The target is a DUF6881 domain-containing protein from Chitinophaga, and the sequence used here may represent one domain of it. The site spans several strands, the neighbouring loops and a short helical stretch.

Target sequence: MEYLKISWLHRFEDQPIFLYSEIDNQRFENRKIEIYEDGSFGIANCNFHFGGTALSDLVMPEIADISGDKQFFPELITQAEFELIWNQYYYFLS

The binder is a nanobody, with starting sequence: QVQLVETGGGLVQPGGSLRLSCTASGFTISNKAMTWYRQAPGKQRELVAVINNRNNSPNYTDSVRGRFTISRDNTKNMVYLQMNSLKPEDTAVYYCNVLLSASWGQGTQVTVSS

Predicted structure:
């Protein structure tokens, strides 16, 4: 599993500013978190989705390709970092 | 099997208009943020417009705001870009895509020249 945080630098009001993904060896998303500037959010896994967020059924680009667009600032994070963010939002819904 | 096919490009004079279409197949666009990018010769591909899936709100980069309009038709699995008041600096290959997807189409050439 690979854990990715993407910071999206934009002036749009209705697009996420942070995107977190848990990505398998074939680069498909297993879990996803999207965070918006107003504090709203979305999360998804294979059985569940909330907030307009859904898992992509498309291959996630390589980090170098994401960085090719200057609006995106991707970084690898640890599983522990991802679980902390995931559990924060997941427990809010339970 | 995932495919994006862009059409509607061509040669136009400055001040002209074009309407680009994007047909998606192998997946459904309704729950995805859809984008248009462009790539001029010798330049990196750049975001032009995005339409989200939460409320279909469109957003544009400053260079095209007021001139271009992104829209979508989820029932047809299509995305559109209406381009008005075209300028020579709009000359590029235009691509549609899902936000943060590795799957790209061939694009459609737009050339603005007198």
């Amino acid at each position: 599993m690979e854990y990715l945080k993407i910071s999206w630098l934009h002036r749009f009001e209705d697009q996420p500013i942070f995107l977190y993904s848990e990505i398998d060896n074939q680069r498909f998303e297993n879990r996803k978190i999207e965070i918006y500037e107003d504090g709203s959010f979305g999360i998804a896994n294979c059985n569940f989705h909330f907030g307009g967020t859904a898992l992509s059924d498309l291959v996630m680009p390589e980090i170098a390709d994401i960085s090719g667009d200057k609006q995106f600032f991707p970084e690898l994070i640890t599983q522990a970092e991802f679980e902390l963010i995931w559990n924060q939002y997941y427990y809010f819904l339970s | 099997q995932v495919q994006l096919v862009e059409t509607g490009g061509g040669l136009v004079q400055p001040g002209g208009s074009l309407r680009l279409s994007c047909t998606a197949s192998g997946f459904t666009i309704s729950n995805k943020a859809m984008t248009w990018y462009r790539q001029a010769p010798g330049k990196q591909r750049e975001l032009v417009a995005v339409i989200n899936n939460r409320n279909n709100s469109p957003n544009y980069t400053d260079s095209v705001r007021g001139r271009f309009t992104i829209s979508r038709d989820n029932t047809k699995n299509m995305v559109y870009l209406q381009m008005n008041s075209l300028k020579p600096e709009d000359t590029a290959v235009y691509y549609c895509n899902v936000l943060l997807s590795a799957s790209w189409g061939q694009g459609t050439q737009v050339t603005v020249s007198s």

All structures and binding outcomes described here are computed, not measured. Numbering is sequential along each chain rather than following an antibody scheme. Mutations are always in the binder, and each round is built on and compared with the baseline, the best design so far.

## Round 1: Asn59Lys/Leu99Ile

For the Asn59Lys/Leu99Ile variant, predicted binding deteriorates, and the starting design remains the baseline. In CDR2, Asn59 rests against target Phe12; lysine keeps this contact and adds salt bridges to target Glu13 and Asp14. In CDR3, Ile99 retains target Trp8 and reaches Phe72. However, binder Asn31 leaves target Ala54, and binder Asn52 and Asn53 lose hydrogen bonds to the target backbone. These losses may outweigh the new charge pairs.

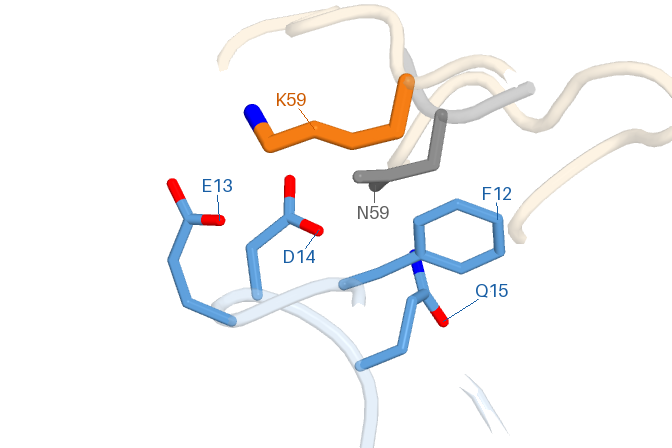
Asn59Lys beside target Phe12, Glu13, Asp14 and Gln15, with the old side chain gray, the new one orange and target residues blue. Each close-up shows one of several predicted models, with close polar atoms joined by dashes; the description keeps to bonds found in a majority of the models.

## Round 2: Asn59Ile/Ser101Asp

The Asn59Ile/Ser101Asp variant is predicted to bind far more weakly than the baseline and is dropped. Originally, Asn59 meets target Phe12, while CDR3 Ser101 grazes target Leu58, Val59 and Pro61. A carboxylate may be unwelcome beside those nonpolar residues, but the variant cannot be placed reliably on the target, so the cause is unresolved.

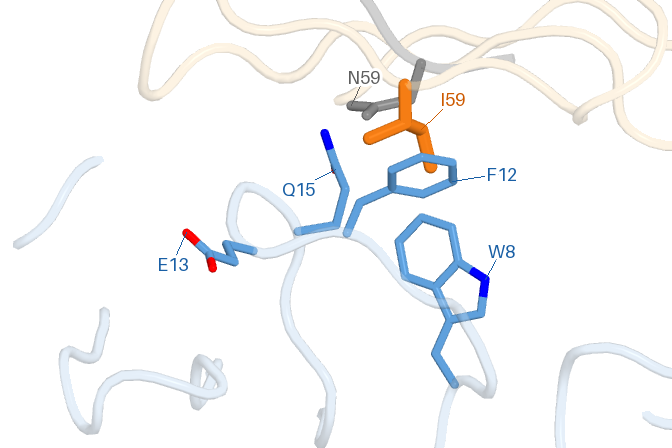
Asn59Ile with target Trp8, Phe12, Glu13 and Gln15.

## Round 3: Lys32Gln/Ala33Ser/Arg54Lys/Ser57Ala

The verdict for Lys32Gln/Ala33Ser/Arg54Lys/Ser57Ala is improved predicted binding, and all four mutations enter the baseline. In CDR1, position 32 exchanges a salt bridge with target Asp57 for packing and a hydrogen bond with Ser56, while position 33 still only brushes target Gln15. In CDR2, Lys54 lies against target Gly52, giving up arginine's contacts with Tyr36 and Ser40. Ala57 stays against target Asp14 without serine's hydrogen bond. With polar interactions lost overall, the contacts do not readily explain the gain, and no single mutation can be credited.

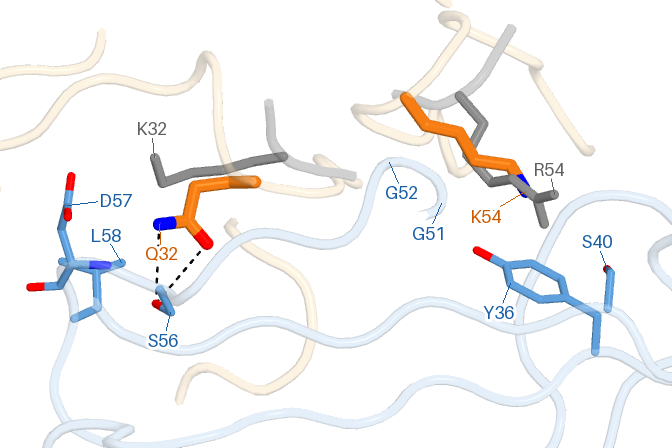
Arg54Lys and Lys32Gln with target Tyr36, Ser40, Gly51, Gly52, Ser56, Asp57 and Leu58.

## Round 4: Phe27Trp/Leu100Arg

In a word, the prediction for Phe27Trp/Leu100Arg is worse, and neither mutation is kept. CDR1 Trp27 contacts target Leu58, as phenylalanine does. CDR3 Arg100 keeps leucine's contacts with target Ile6 and Phe72, but brings a positive charge into a hydrophobic pocket, close to target Lys32. Burial and repulsion could both be costly, although their effect is not separated from that of Trp27.

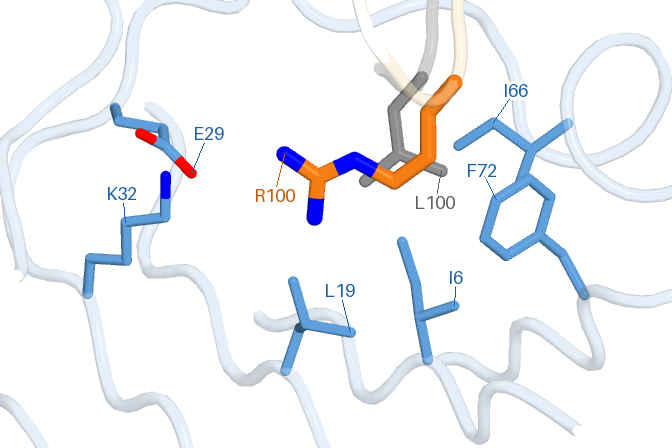
Leu100Arg among target Ile6, Leu19, Glu29, Lys32, Ile66 and Phe72.

## Round 5: Leu99Phe/Leu100Val

Leu99Phe/Leu100Val is predicted to weaken binding greatly and is discarded. In the baseline, Leu99 sits against target Trp8 and Phe72, and Leu100 against Ile6 and Phe72. The variant yields no dependable binding geometry. Enlarging one side chain while shortening its neighbour may spoil their joint fit, but there are no new contacts to test this against.

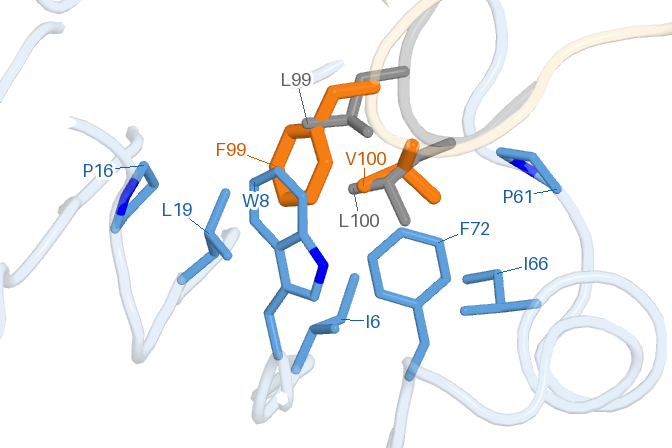
Leu99Phe and Leu100Val with target Ile6, Trp8, Pro16, Leu19, Pro61, Ile66 and Phe72.

## Round 6: Phe27Trp

With Phe27Trp alone, binding probably deteriorates, so phenylalanine stays. The indole keeps target Leu58 and also reaches Asp57, so lost contacts do not explain the result; the larger ring may simply fit less comfortably. This mutation could therefore account for some or all of the decline in round 4.

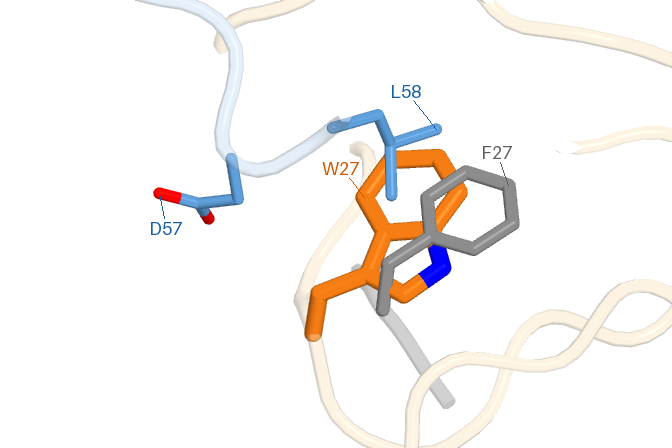
Phe27Trp beside target Asp57 and Leu58.

## Round 7: Gln32His/Leu100Tyr

The Gln32His/Leu100Tyr variant is predicted to bind more tightly and becomes the baseline. Whereas Gln32 engages only target Ser56, histidine lies against Ser56 and Leu58 and hydrogen-bonds to Asp57. The backbone of binder Thr28 also bonds to target Asp57. Tyr100 retains target Ile6 and Phe72 and extends to Leu19 and Ile66, suggesting that the pocket has room that leucine leaves unfilled. Either mutation, or both, may supply the gain.

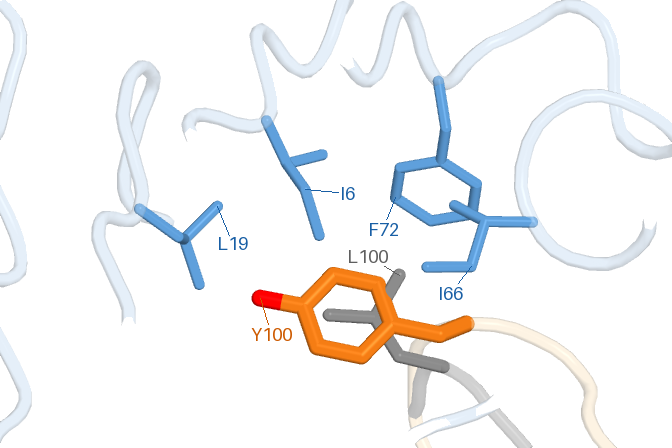
Leu100Tyr among target Ile6, Leu19, Ile66 and Phe72.

## Round 8: Lys54Glu/Ala102Trp

For Lys54Glu/Ala102Trp, the computed verdict is much worsened binding, and the baseline stands. Glu54 keeps target Gly52 but loses Gly51, and adds negative charge against an already acidic target. CDR3 Ala102 only skims target Pro61, whereas tryptophan spreads across Pro61, Asp65, Ile66, Asp69 and Phe72. Meanwhile, framework Tyr37 and Leu47 lose their packing on target Asp69 and Gln71, respectively, and binder Thr28 loses its bond to target Asp57. The bulky ring may gain local contact by displacing the rest of the binder.

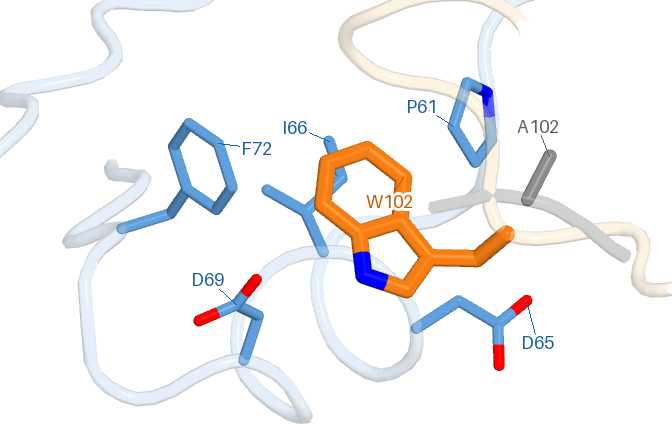
Ala102Trp with target Pro61, Asp65, Ile66, Asp69 and Phe72.

## Round 9: Phe27Gly/Pro58Val/Tyr100Phe/Ser101Phe

Phe27Gly/Pro58Val/Tyr100Phe/Ser101Phe is roughly neutral in the predictions and is not adopted. Gly27 gives up target Leu58, and binder Thr28 loses its bond to target Asp57. In CDR2, Val58 lacks even proline's glancing contact with target Asp14. Phe100 reproduces tyrosine's pocket contacts, suggesting that the ring matters more than the hydroxyl. Unlike serine, Phe101 settles against target Leu58 and Pro61, possibly compensating for the ring removed at position 27.

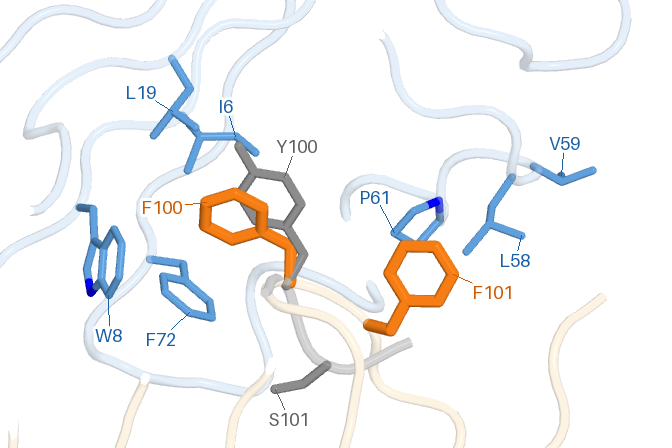
Tyr100Phe and Ser101Phe with target Ile6, Trp8, Leu19, Leu58, Val59, Pro61 and Phe72.

## Round 10: Asn59Arg/Ser101Leu

Asn59Arg/Ser101Leu is predicted to weaken binding sharply and is set aside. Arg59 keeps target Phe12 and replaces asparagine's hydrogen bond to Gln15 with salt bridges to Glu13 and Asp14. Leu101 reaches target Leu58 and Met60, where serine has no stable contact. Elsewhere, hydrogen bonds rearrange, with binder Asn52 leaving the backbone of target Asp14, as it does in round 1. A long cation at position 59 may disturb CDR2, though neither round isolates that effect.

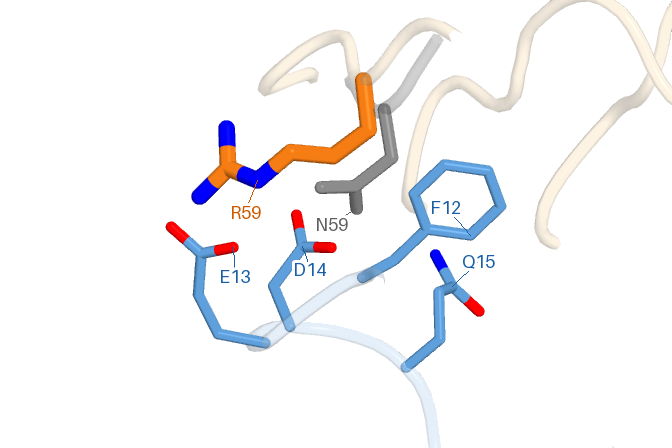
Asn59Arg beside target Phe12, Glu13, Asp14 and Gln15.

## Round 11: Asn31Phe/Tyr100Glu

For the Asn31Phe/Tyr100Glu variant, predicted binding deteriorates severely, and neither mutation is retained. CDR1 Phe31 keeps asparagine's contact with target Ala54 and adds Asp57. Glu100 still touches target Ile6 and Phe72 but loses Leu19 and Ile66. The likelier cause is the replacement of an aromatic ring with a carboxylate, which is costly to strip of water in a hydrophobic pocket.

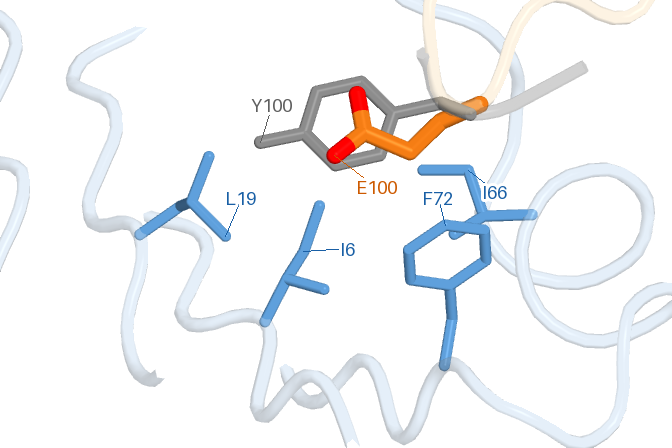
Tyr100Glu among target Ile6, Leu19, Ile66 and Phe72.

## Round 12: Lys54Arg

The Lys54Arg variant is predicted to bind more tightly and becomes the baseline. Lysine only rests against target Gly51 and Gly52. Arginine lies against Tyr36 and Gly52 and hydrogen-bonds to Ser40 and the Gly51 backbone, while binder Asn59 gains a bond to the backbone of target Asp14. The flat guanidinium group, with its several donors, appears to suit this surface better than an amine. This reversion suggests that round 3 gains despite Arg54Lys.

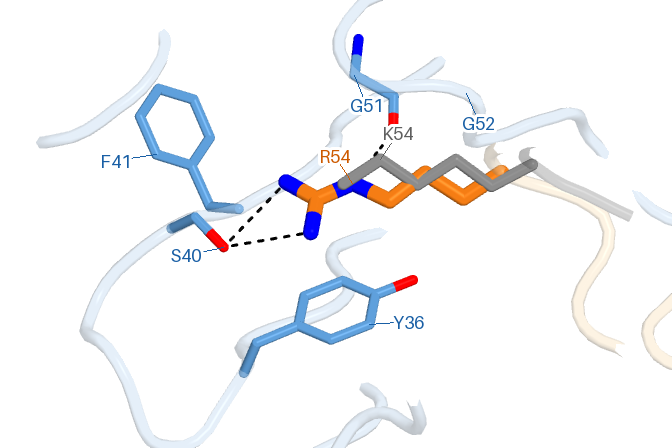
Lys54Arg with target Tyr36, Ser40, Phe41, Gly51 and Gly52.

## Round 13: Asn31Val/Ala57Ser

The verdict for Asn31Val/Ala57Ser is essentially steady predicted binding, and the baseline is unchanged. Val31 covers target Ala54 as asparagine does. Ser57 preserves alanine's packing on target Asp14 and its backbone bond to Gln15, and adds a hydrogen bond to Asp14. Binder Thr28 gains a bond to target Asp57, but binder Asn59 loses its bond to the target Asp14 backbone, so the changes may cancel.

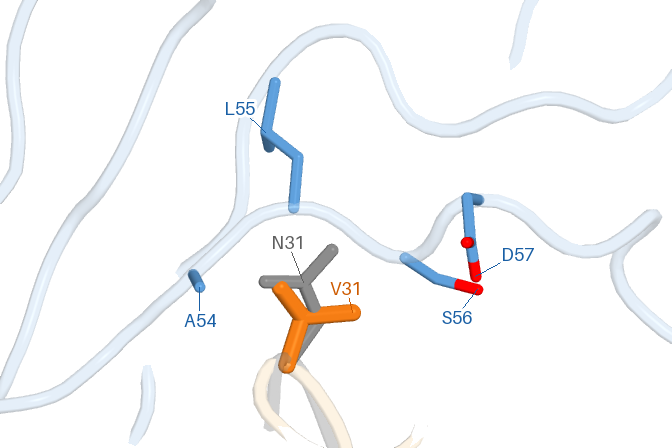
Asn31Val with target Ala54, Leu55, Ser56 and Asp57.

## Round 14: Phe27Leu/Asn53Leu

Phe27Leu/Asn53Leu comes out worse in the predictions and is not kept. Leu27 maintains the contact with target Leu58. CDR2 Asn53 lightly touches target Glu34, Gly52, Thr53 and Ala54, whereas leucine packs against Gly52 and Ala54. Binder Arg54 gains a hydrogen bond to the backbone of target Phe41, and binder Asn59 loses its bond to that of Asp14. Closer nonpolar contact may shift CDR2 unfavourably, but Leu27 could also contribute.

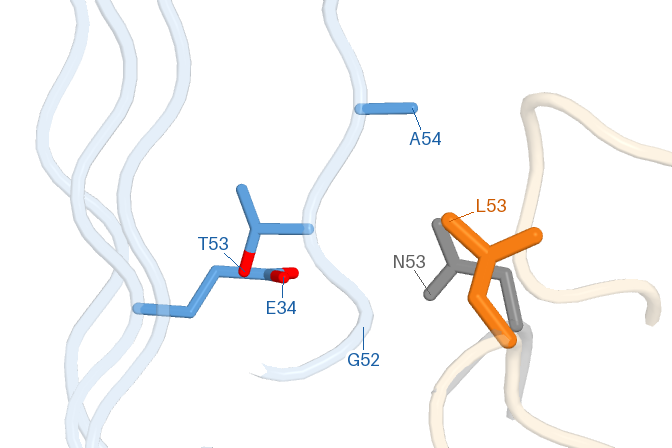
Asn53Leu with target Glu34, Gly52, Thr53 and Ala54.

## Round 15: Asn59Ser

Asn59Ser is predicted to leave binding about unchanged, and asparagine is retained. Serine preserves the packing on target Phe12 and Gln15 and the hydrogen bond to Gln15, losing only the bond to the Asp14 backbone. That bond therefore seems dispensable, and a small polar residue appears sufficient here.

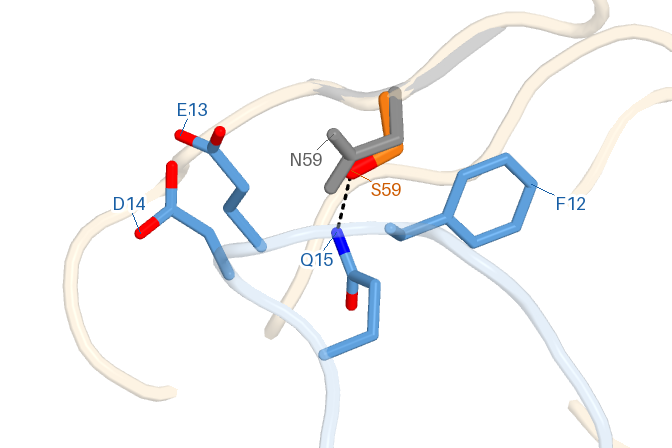
Asn59Ser beside target Phe12, Glu13, Asp14 and Gln15.

## Round 16: Phe27Tyr/Leu99Phe

With Phe27Tyr/Leu99Phe, binding probably deteriorates substantially, and the baseline stays. Tyr27 still contacts target Leu58, and Phe99 adds target Leu19 to leucine's contacts with Trp8 and Phe72. However, framework Leu47 leaves target Gln71, and binder Ala57 and Asn59 lose hydrogen bonds to target Gln15 and Asp14, respectively. Round 5 also pairs Leu99Phe with a large decline, suggesting that the ring is too bulky here, although it is not tested alone.

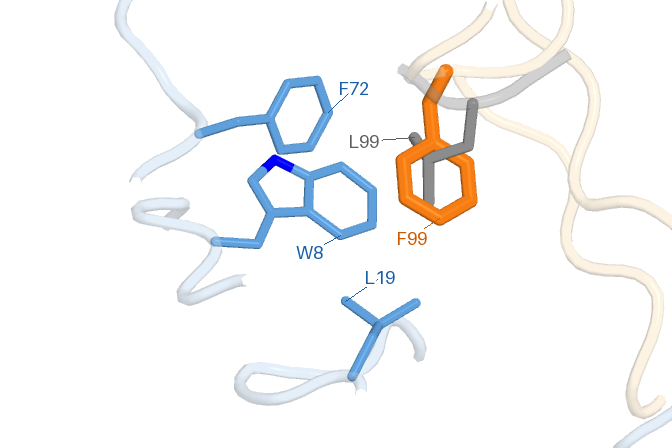
Leu99Phe with target Trp8, Leu19 and Phe72.

## Round 17: Asn31Val

The Asn31Val variant and the baseline are predicted to bind about equally, so the mutation is not adopted. Both side chains rest on target Ala54, and the other contacts are unchanged. The amide appears unnecessary, and comparison with round 13 suggests that Ala57Ser is also close to neutral.

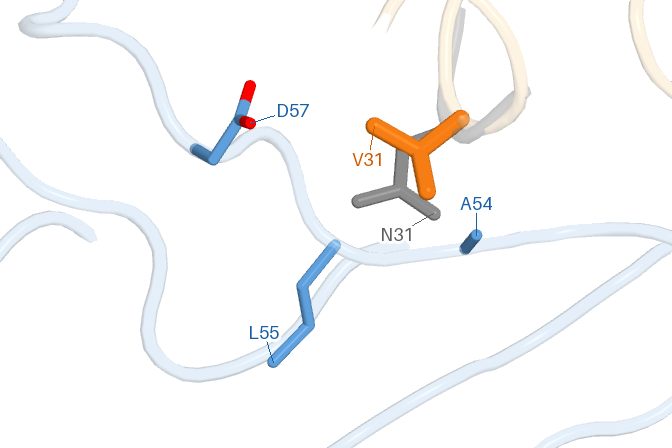
Asn31Val beside target Ala54, Leu55 and Asp57.

## Round 18: Asn53Val

For Asn53Val, the computed verdict is worsened binding, and asparagine stays. Valine still grazes target Glu34 and Gly52 but no longer Thr53 or Ala54. As in round 14, binder Arg54 bonds to the backbone of target Phe41, while binder Asn59 loses its bond to the Asp14 backbone. Round 15 makes that loss an unlikely explanation by itself. Asparagine may instead support the shape of CDR2 or suit these polar surroundings better than an aliphatic residue.

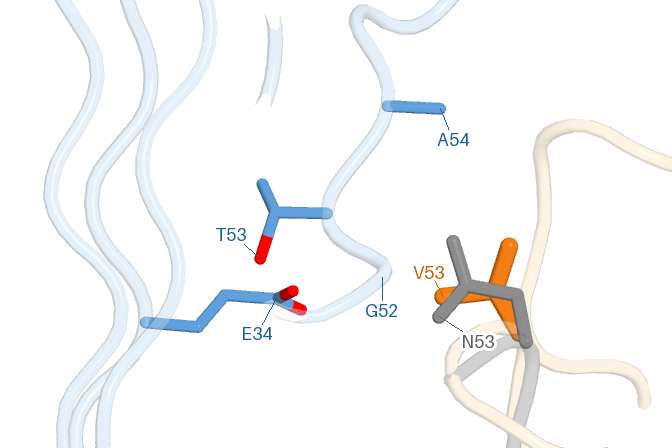
Asn53Val with target Glu34, Gly52, Thr53 and Ala54.

## Final design and preferences of the site

The best design is the baseline established in round 12, which differs from the start by Lys32His/Ala33Ser/Ser57Ala/Leu100Tyr. It is predicted to bind far better than the starting nanobody, with a confidently modelled interface.

Final sequence: QVQLVETGGGLVQPGGSLRLSCTASGFTISNHSMTWYRQAPGKQRELVAVINNRNNAPNYTDSVRGRFTISRDNTKNMVYLQMNSLKPEDTAVYYCNVLYSASWGQGTQVTVSS

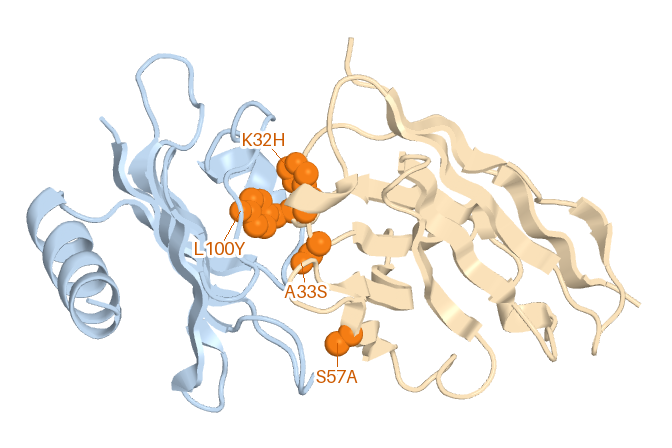
The whole final complex, with the target pale blue, the binder pale orange and side chains that differ from the start as orange spheres.

In CDR3, the predictions favor an aromatic residue at position 100, where the final tyrosine meets target Ile6, Met60, Ile66 and Phe72. Beside it they favor leucine at 99, against target Trp8 and Phe72, and a small residue at 102, near target Pro61 and Asp65. In CDR1, the favored design has His32 hydrogen-bonded to target Asp57, and Phe27 joins framework Val2 and CDR3 Val98 around target Leu58.

In CDR2, the clearest predicted preference is arginine over lysine at 54, against target Tyr36, Ser40 and Gly51. Asparagine is preferred at 53, and either asparagine or serine serves at 59, beside target Phe12 and Gln15. Binder positions 31 and 57 tolerate the small substitutions tested. Framework Tyr37 and Leu47 complete the interface at target Asp69, Phe12 and Gln71, but are never varied.

The predictions argue directly against tryptophan at binder position 27 and valine at 53. On the weaker evidence of combined mutations, they also disfavor charge at 100, large rings at 99 and 102, glutamate at 54 and long cations at 59. Throughout, they favor side chains that fit without displacing other contacts over those that merely add bulk or salt bridges.